The target is hydroxymyristoyl-ACP dehydratase from Saprospiraceae.

Target sequence: MLKDDFFFITHFLQKESNILLFEIKLNKDHEIFDGHFPDFPIVPGVFTLQMIKELTEYHLNLSMNVISINKLKFLTPINPNEHINLQVEINYTFSESEVYINTASIFSGQITFFKLNKAVYKY

Starting minibinder: EVEVDFEFVKRALRVLKKVLRKRNPKFMALLAQAFFYYLQGERPSPEAKRKGERILRYLERRLFR

Folding the sequences together gives this model.
């Protein structure tokens, strides 16, 4: 679990029935940054996917596994020394057995770091 | 619409689950680097993708038999 180890939820707002806005704080002292990368810490891209999954699971109180991802974009590296507080917005729907993330993004103010489009999870 | 290389992503997430459970910082860093090389930017170079693929294969061999 990255939640409560790599990042901590500091604020939550359900903007609409299907739009979640989390504020999170990164653990800049996390051991991953010793190797990724010395003197220039960058949040691993695979961690951004895992954080969105964990935030969605937390809100829905369920466990889910990825089935497909249509598109993802790494726009700007996340350096926790420059941006320790992040916003994560998740636009989702769900059915009996699947969660659909239509869009999700990780940003800070007007800077967008990561975007995810049309991801499907099974629960 | 353009599909992402989901098989690489799925493999990386499977490795992540194992690495987080075992709390192996070197393997965690290698996984992060593999993902970085394979998906750096919107259109990673073929050389970067090969490097990421080699690292991911190494991790799979070490973590799964």
């Amino acid at each position: 679990m990255l939640k409560d180890d790599f990042f901590f939820i500091t604020h939550f707002l359900q903007k609409e029935s299907n739009i979640l806005l989390f504020e999170i704080k990164l653990n800049k002292d996390h051991e991953i940054f010793d190797g990724h990368f010395p003197d220039f810490p960058i949040v691993p891209g695979v961690f951004t996917l895992q954080m969105i999954k964990e935030l969605t699971e937390y809100h829905l109180n369920l466990s889910m596994n990825v089935i497909s991802i249509n598109k993802l974009k790494f726009l700007t590296p996340i350096n926790p020394n420059e941006h320790i507080n992040l916003q994560v917005e998740i636009n989702y729907t769900f059915s009996e057995s699947e969660v659909y993330i239509n869009t999700a993004s990780i940003f800070s103010g007007q800077i967008t770091f990561f975007k995810l489009n049309k991801a499907v999870y099974k629960y | 619409e353009v599909e992402v290389d989901f098989e690489f992503v799925k493999r990386a997430l499977r490795v992540l689950k194992k690495v987080l459970r075992k709390r192996n910082p070197k393997f965690m860093a290698l996984l992060a680097q593999a993902f970085f090389y394979y998906l750096q930017g919107e259109r990673p170079s073929p050389e970067a993708k090969r490097k990421g693929e080699r690292i991911l294969r190494y991790l799979e061999r070490r973590l799964f038999r």

Every structure and binding effect here is computed rather than measured, and may be mistaken.

## Design 1

Problem: Does the binder variant V9L/A32M/L39W weaken or strengthen the predicted association with the target?

Solution: It weakens it greatly. Originally, binder A32 in helix 2 sits against target H36 and P44, while binder V9 and L39 only graze the surface. The variant cannot be placed reliably. All three side chains grow, so crowding is plausible, but no single edit can be blamed. The start remains the working design.

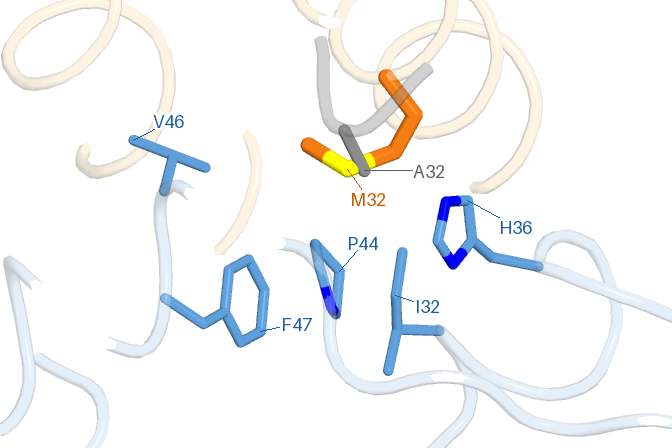
A32M near target I32, H36 and P44, with the old side chain gray, the new one orange and target residues blue. Only one of the repeated predictions is pictured each time, with dashes for its possible hydrogen bonds; the discussion ignores those that don't recur across predictions.

## Design 2

Problem: With V4F/A32S/Q33I, is binding tightened or loosened?

Solution: Loosened considerably, by the look of the prediction. Binder F4 still touches target I69 and L72 but loses valine's backbone hydrogen bond with target N70. Binder I33 cannot make glutamine's hydrogen bond to the backbone of target G35. These losses may outweigh the new bond from binder S32 to target H36.

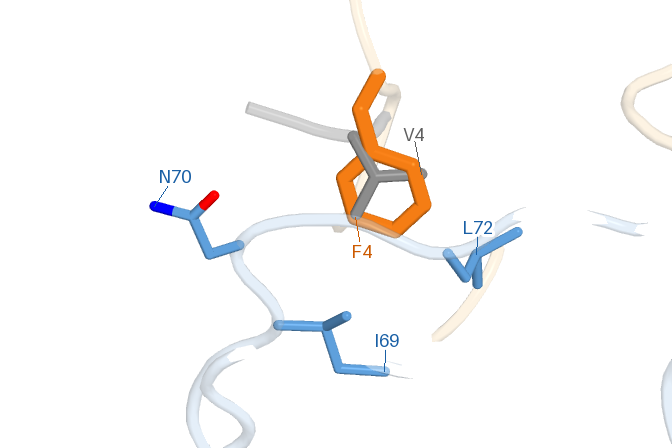
V4F beside target I69, N70 and L72.

## Design 3

Problem: Is L20M an upgrade?

Solution: No, more of a predicted sidegrade, and it is not kept. In binder helix 1, leucine rests against target L2, and the longer, flexible methionine also reaches target M1. Elsewhere, binder M28 loses target F47 and gains E31, so the small changes may cancel.

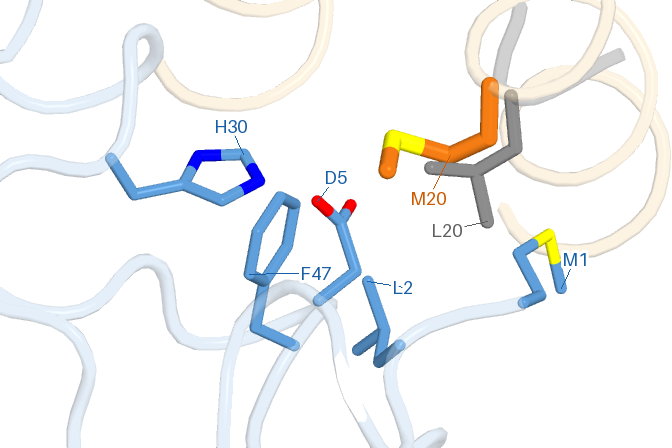
L20M near target M1, L2 and F47.

## Design 4

Problem: Does L20F compromise binding?

Solution: Yes, predicted binding is badly compromised. The ring keeps leucine's contact with target L2 and adds target M1 and D5, so touching more is not enough. A rigid, nonpolar ring may fit poorly beside the charged aspartate.

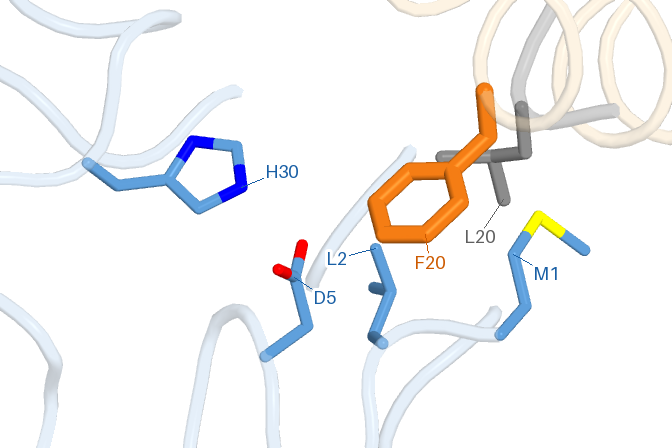
L20F beside target M1, L2 and D5.

## Design 5

Problem: What is E1Y/L13Q/L16W likely to do to binding?

Solution: Diminish it sharply, the prediction says. Before the edits, binder L16 lies against target F47 and Q50, binder L13 skims a largely hydrophobic patch, and binder E1 hardly engages. No dependable bound structure emerges afterward. Added polarity at 13 or bulk at 16 could spoil the fit of helix 1.

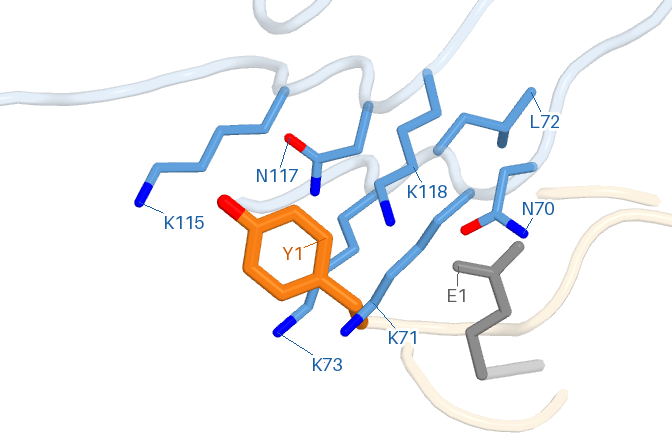
E1Y, laid onto the earlier design's pose, near target N70, K71 and K118.

## Design 6

Problem: Does L20Y/F36L/L39K weaken or strengthen the modelled association?

Solution: It weakens it. Binder Y20 reaches beyond target L2 to hydrogen-bond with target D5 and H30, so its hydroxyl may suit this spot better than a bare ring. However, binder L36 makes only faint contact, K39 gives up leucine's light touch on target F74, and binder V4 loses its backbone bond to target N70. The edits' shares cannot be separated.

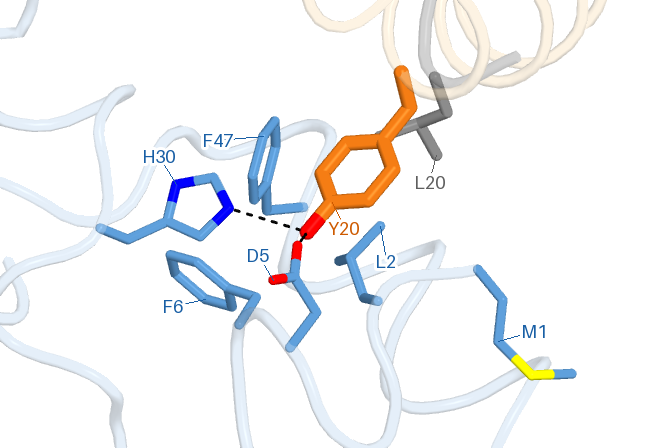
L20Y among target L2, D5, H30 and F47.

## Design 7

Problem: Is F35L an upgrade?

Solution: No, a large predicted downgrade. From helix 2, binder F35 covers target G45, V46, L49 and F74. With leucine, the binder has no convincing placement. This hydrophobic patch probably needs the broad, flat ring.

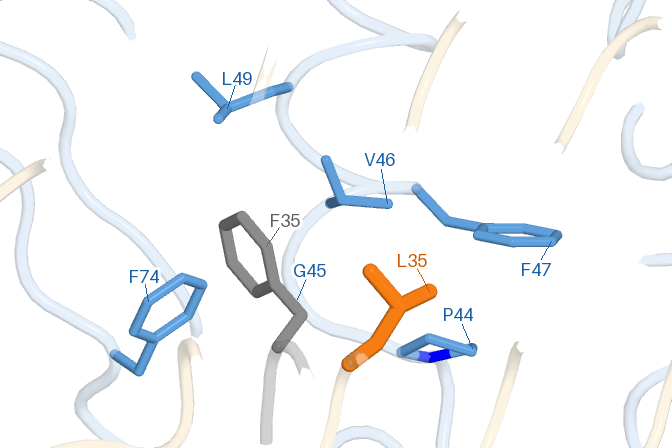
F35L facing target G45, V46, L49 and F74.

## Design 8

Problem: Can you tell whether F6Y/A32F/E42L compromises binding?

Solution: It does, severely, in the prediction. Binder F6 normally lies along the target strand from V66 to I69, while binder E42 has no lasting contact. The variant's position is too uncertain to read, though a ring replacing binder A32 could collide with target H36 and P44.

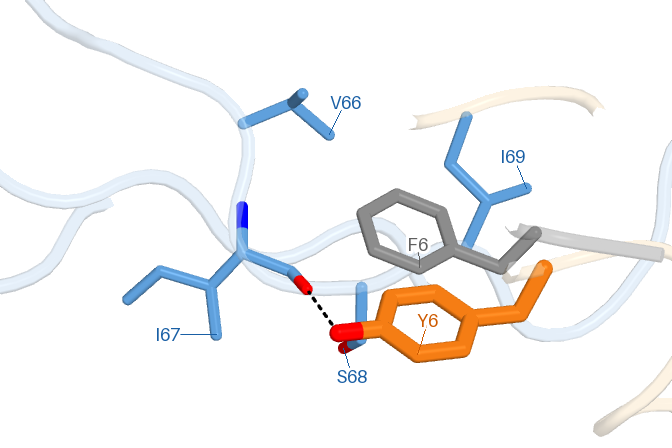
F6Y along target V66, I67, S68 and I69.

## Design 9

Problem: What is K10S/L20M/F36D likely to do to binding?

Solution: Enhance it, as computed, and this becomes the working design. Binder F36 only brushed target H36 and F37, whereas D36 hydrogen-bonds to that histidine. Binder M20 adds target M1, and position 10 has no stable contact either way. Since L20M alone is neutral, the aspartate is a plausible source of the gain, although it is not isolated here. The gain comes despite binder V4 losing its backbone bond to target N70.

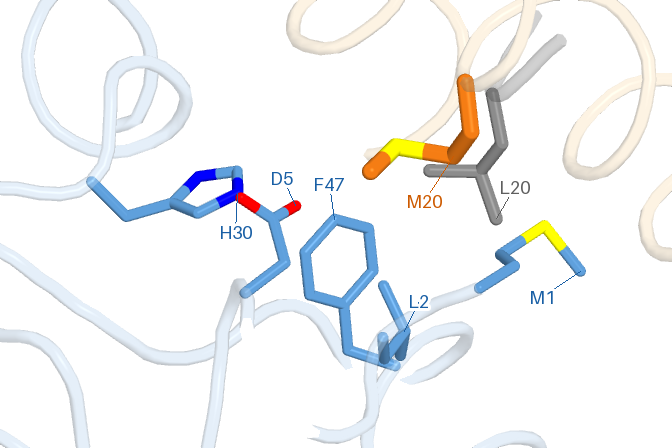
L20M with target M1, L2 and D5.

## Design 10

Problem: Does M28L weaken or strengthen the predicted association?

Solution: It does neither, so methionine stays. In helix 2, binder M28 leans on target E31, while leucine meets target I32 and F47 instead. The two arrangements seem to be worth about the same.

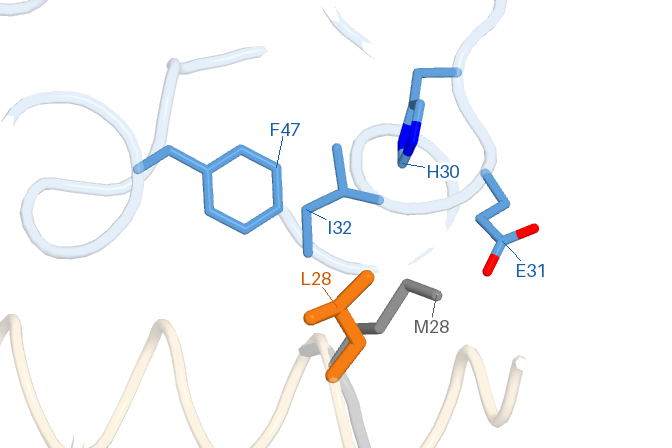
M28L near target E31, I32 and F47.

## Design 11

Problem: With V2P/P25L/L59A, is binding tightened or loosened?

Solution: Loosened, going by the model. Binder P2 loses valine's faint contact with target K71, binder L25 touches target E31 as proline did, and position 59 in helix 3 stays off the interface. These contacts explain little, and the cost might lie in the binder's own fold.

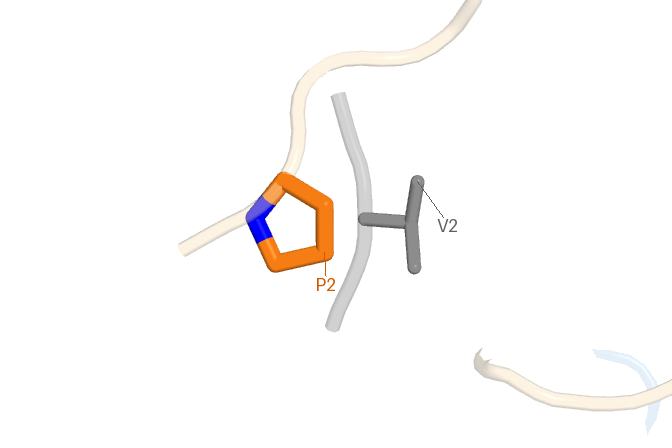
V2P, with no target residue close enough to draw.

## Design 12

Problem: Is V4F/L13W/Q33N an upgrade?

Solution: No, a steep downgrade in predicted binding. Binder W13 keeps target L49, adds K53 and V66, and hydrogen-bonds to target Q50. But binder F4 loses target N70 and K71, and position 33 remains marginal. Both designs containing V4F fare badly, hinting that valine better suits this target strand, though neither tests it alone.

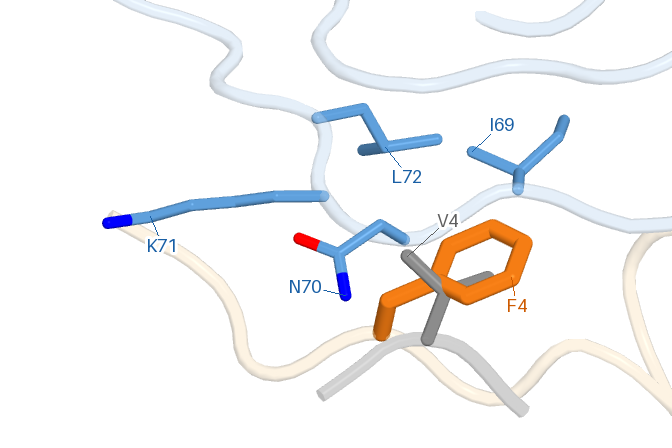
V4F beside target I69, N70, K71 and L72.

## Design 13

Problem: Does K17E compromise binding?

Solution: No, predicted binding is intact, though the edit is not carried forward. Binder K17 touches target M1 and glutamate lets go, while binder M28 shifts onto target I32 and F47. Tolerating a reversed charge suggests that the lysine matters little.

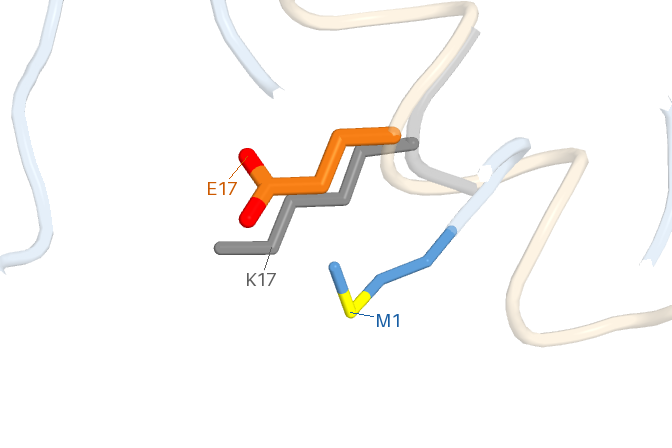
K17E near target M1.

## Design 14

Problem: What is D36N likely to do to binding?

Solution: It is expected to diminish it. Both binder side chains hydrogen-bond to target H36, so the bond's presence does not explain the difference. They are similar in shape, but the charged aspartate may be a stronger partner for histidine than the neutral amide.

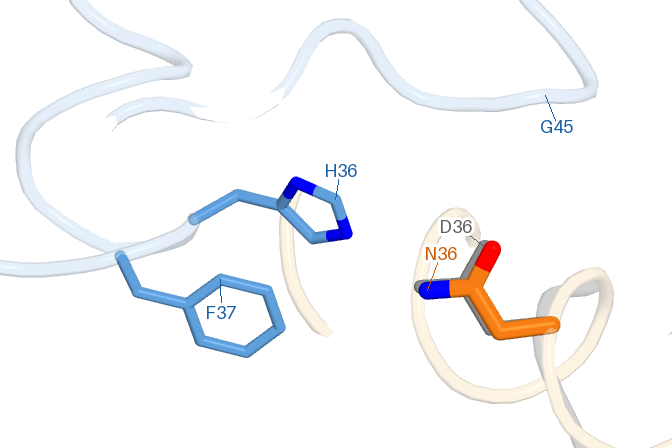
D36N beside target H36, F37 and G45.

## Design 15

Problem: Does F6I weaken or strengthen the computed association?

Solution: It strengthens it, and the edit joins the working design. Binder I6 in helix 1 touches target V66, I67, S68 and I69, just as phenylalanine did. The unchanged partners leave the cause open, but a compact, branched side chain may sit more snugly on the strand.

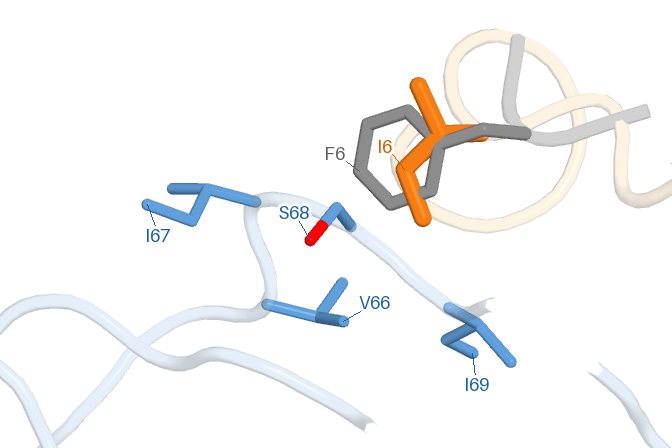
F6I against target V66, I67, S68 and I69.

## Design 16

Problem: With S10I/A29V/A32V, is binding tightened or loosened?

Solution: Loosened, by the look of the model. Binder I10 gains a hold on target V66, S68 and I69, and binder V32 adds target I32 and F47. Yet the whole binder shifts: its V29 leaves target G35, its V4 leaves target I69 and K71, and its I6 leaves target V66. Enlarging the helix 2 alanines may push it out of position.

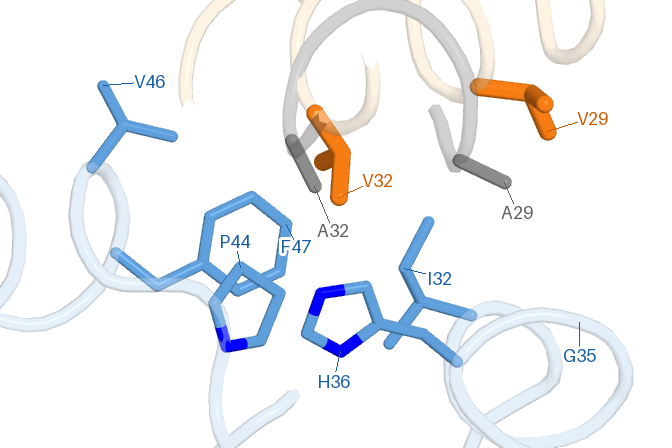
A32V and A29V near target I32, G35, H36 and P44.

## Design 17

Problem: Is V2P/L31V/A34G an upgrade?

Solution: No, it is modelled as a sidegrade and is set aside. Binder position 2 grazes target N70 before and after, and binder positions 31 and 34 have no persistent contact, so there is probably little to lose.

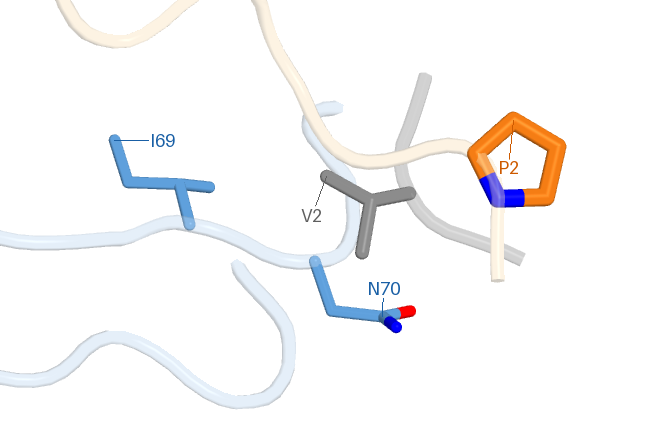
V2P near target I69 and N70.

## Design 18

Problem: Would A12S/K17E/M28L compromise binding?

Solution: No, predicted binding holds level, and the working design is unchanged. Binder S12 newly brushes target V46, and binder E17 this time retains target M1. Binder L28 again trades target E31 for I32 and F47. This agrees with the neutral results of K17E and M28L alone.

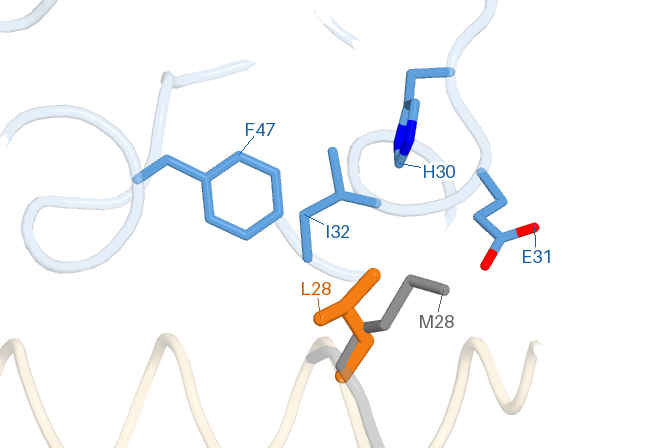
M28L beside target E31, I32 and F47.

## Design 19

Problem: What is K17L/R23Q/Q40E likely to do to binding?

Solution: Likely diminish it, according to the prediction. Binder R23, in a loop, forms salt bridges with target D5 and E31, which neutral glutamine cannot replace. Binder L17 also leaves target M1, while binder E40 keeps target F74. The lost charge pairing is the likeliest cause, though it is not tested alone.

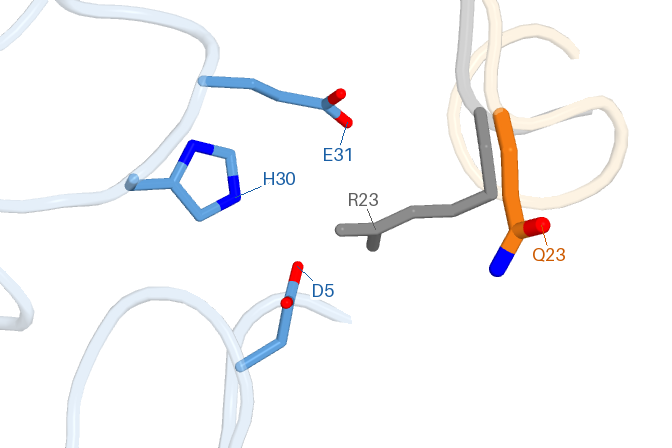
R23Q near target D5, H30 and E31.

## What the target favors

The best design overall carries F6I/K10S/L20M/F36D: EVEVDIEFVSRALRVLKKVMRKRNPKFMALLAQAFDYYLQGERPSPEAKRKGERILRYLERRLFR

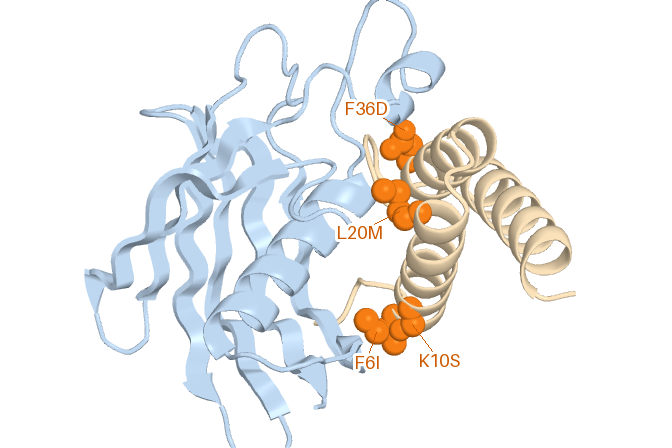
The final complex, with the target pale blue, the binder pale orange and side chains that differ from the start as orange spheres.

The predictions favor hydrophobic side chains matched to each site. Binder position 35 needs its aromatic ring against target G45, V46 and F74, whereas position 6 does better with isoleucine than phenylalanine along target V66 to I69. Binder position 20 accepts leucine or methionine near target L2, but phenylalanine is costly there.

Charge appears useful where it has a partner. Aspartate is favored over asparagine at binder position 36, facing target H36, and binder R23 is probably worth keeping between target D5 and E31.

Evidence from combined edits, which is less certain, favors keeping binder V4 on the target strand, binder L16 against target F47 and Q50, and small alanines at binder positions 29 and 32 against target G35, H36 and P44. Binder positions 17 and 28 allow some freedom. Above all, the predictions discourage adding bulk merely to touch more of the target.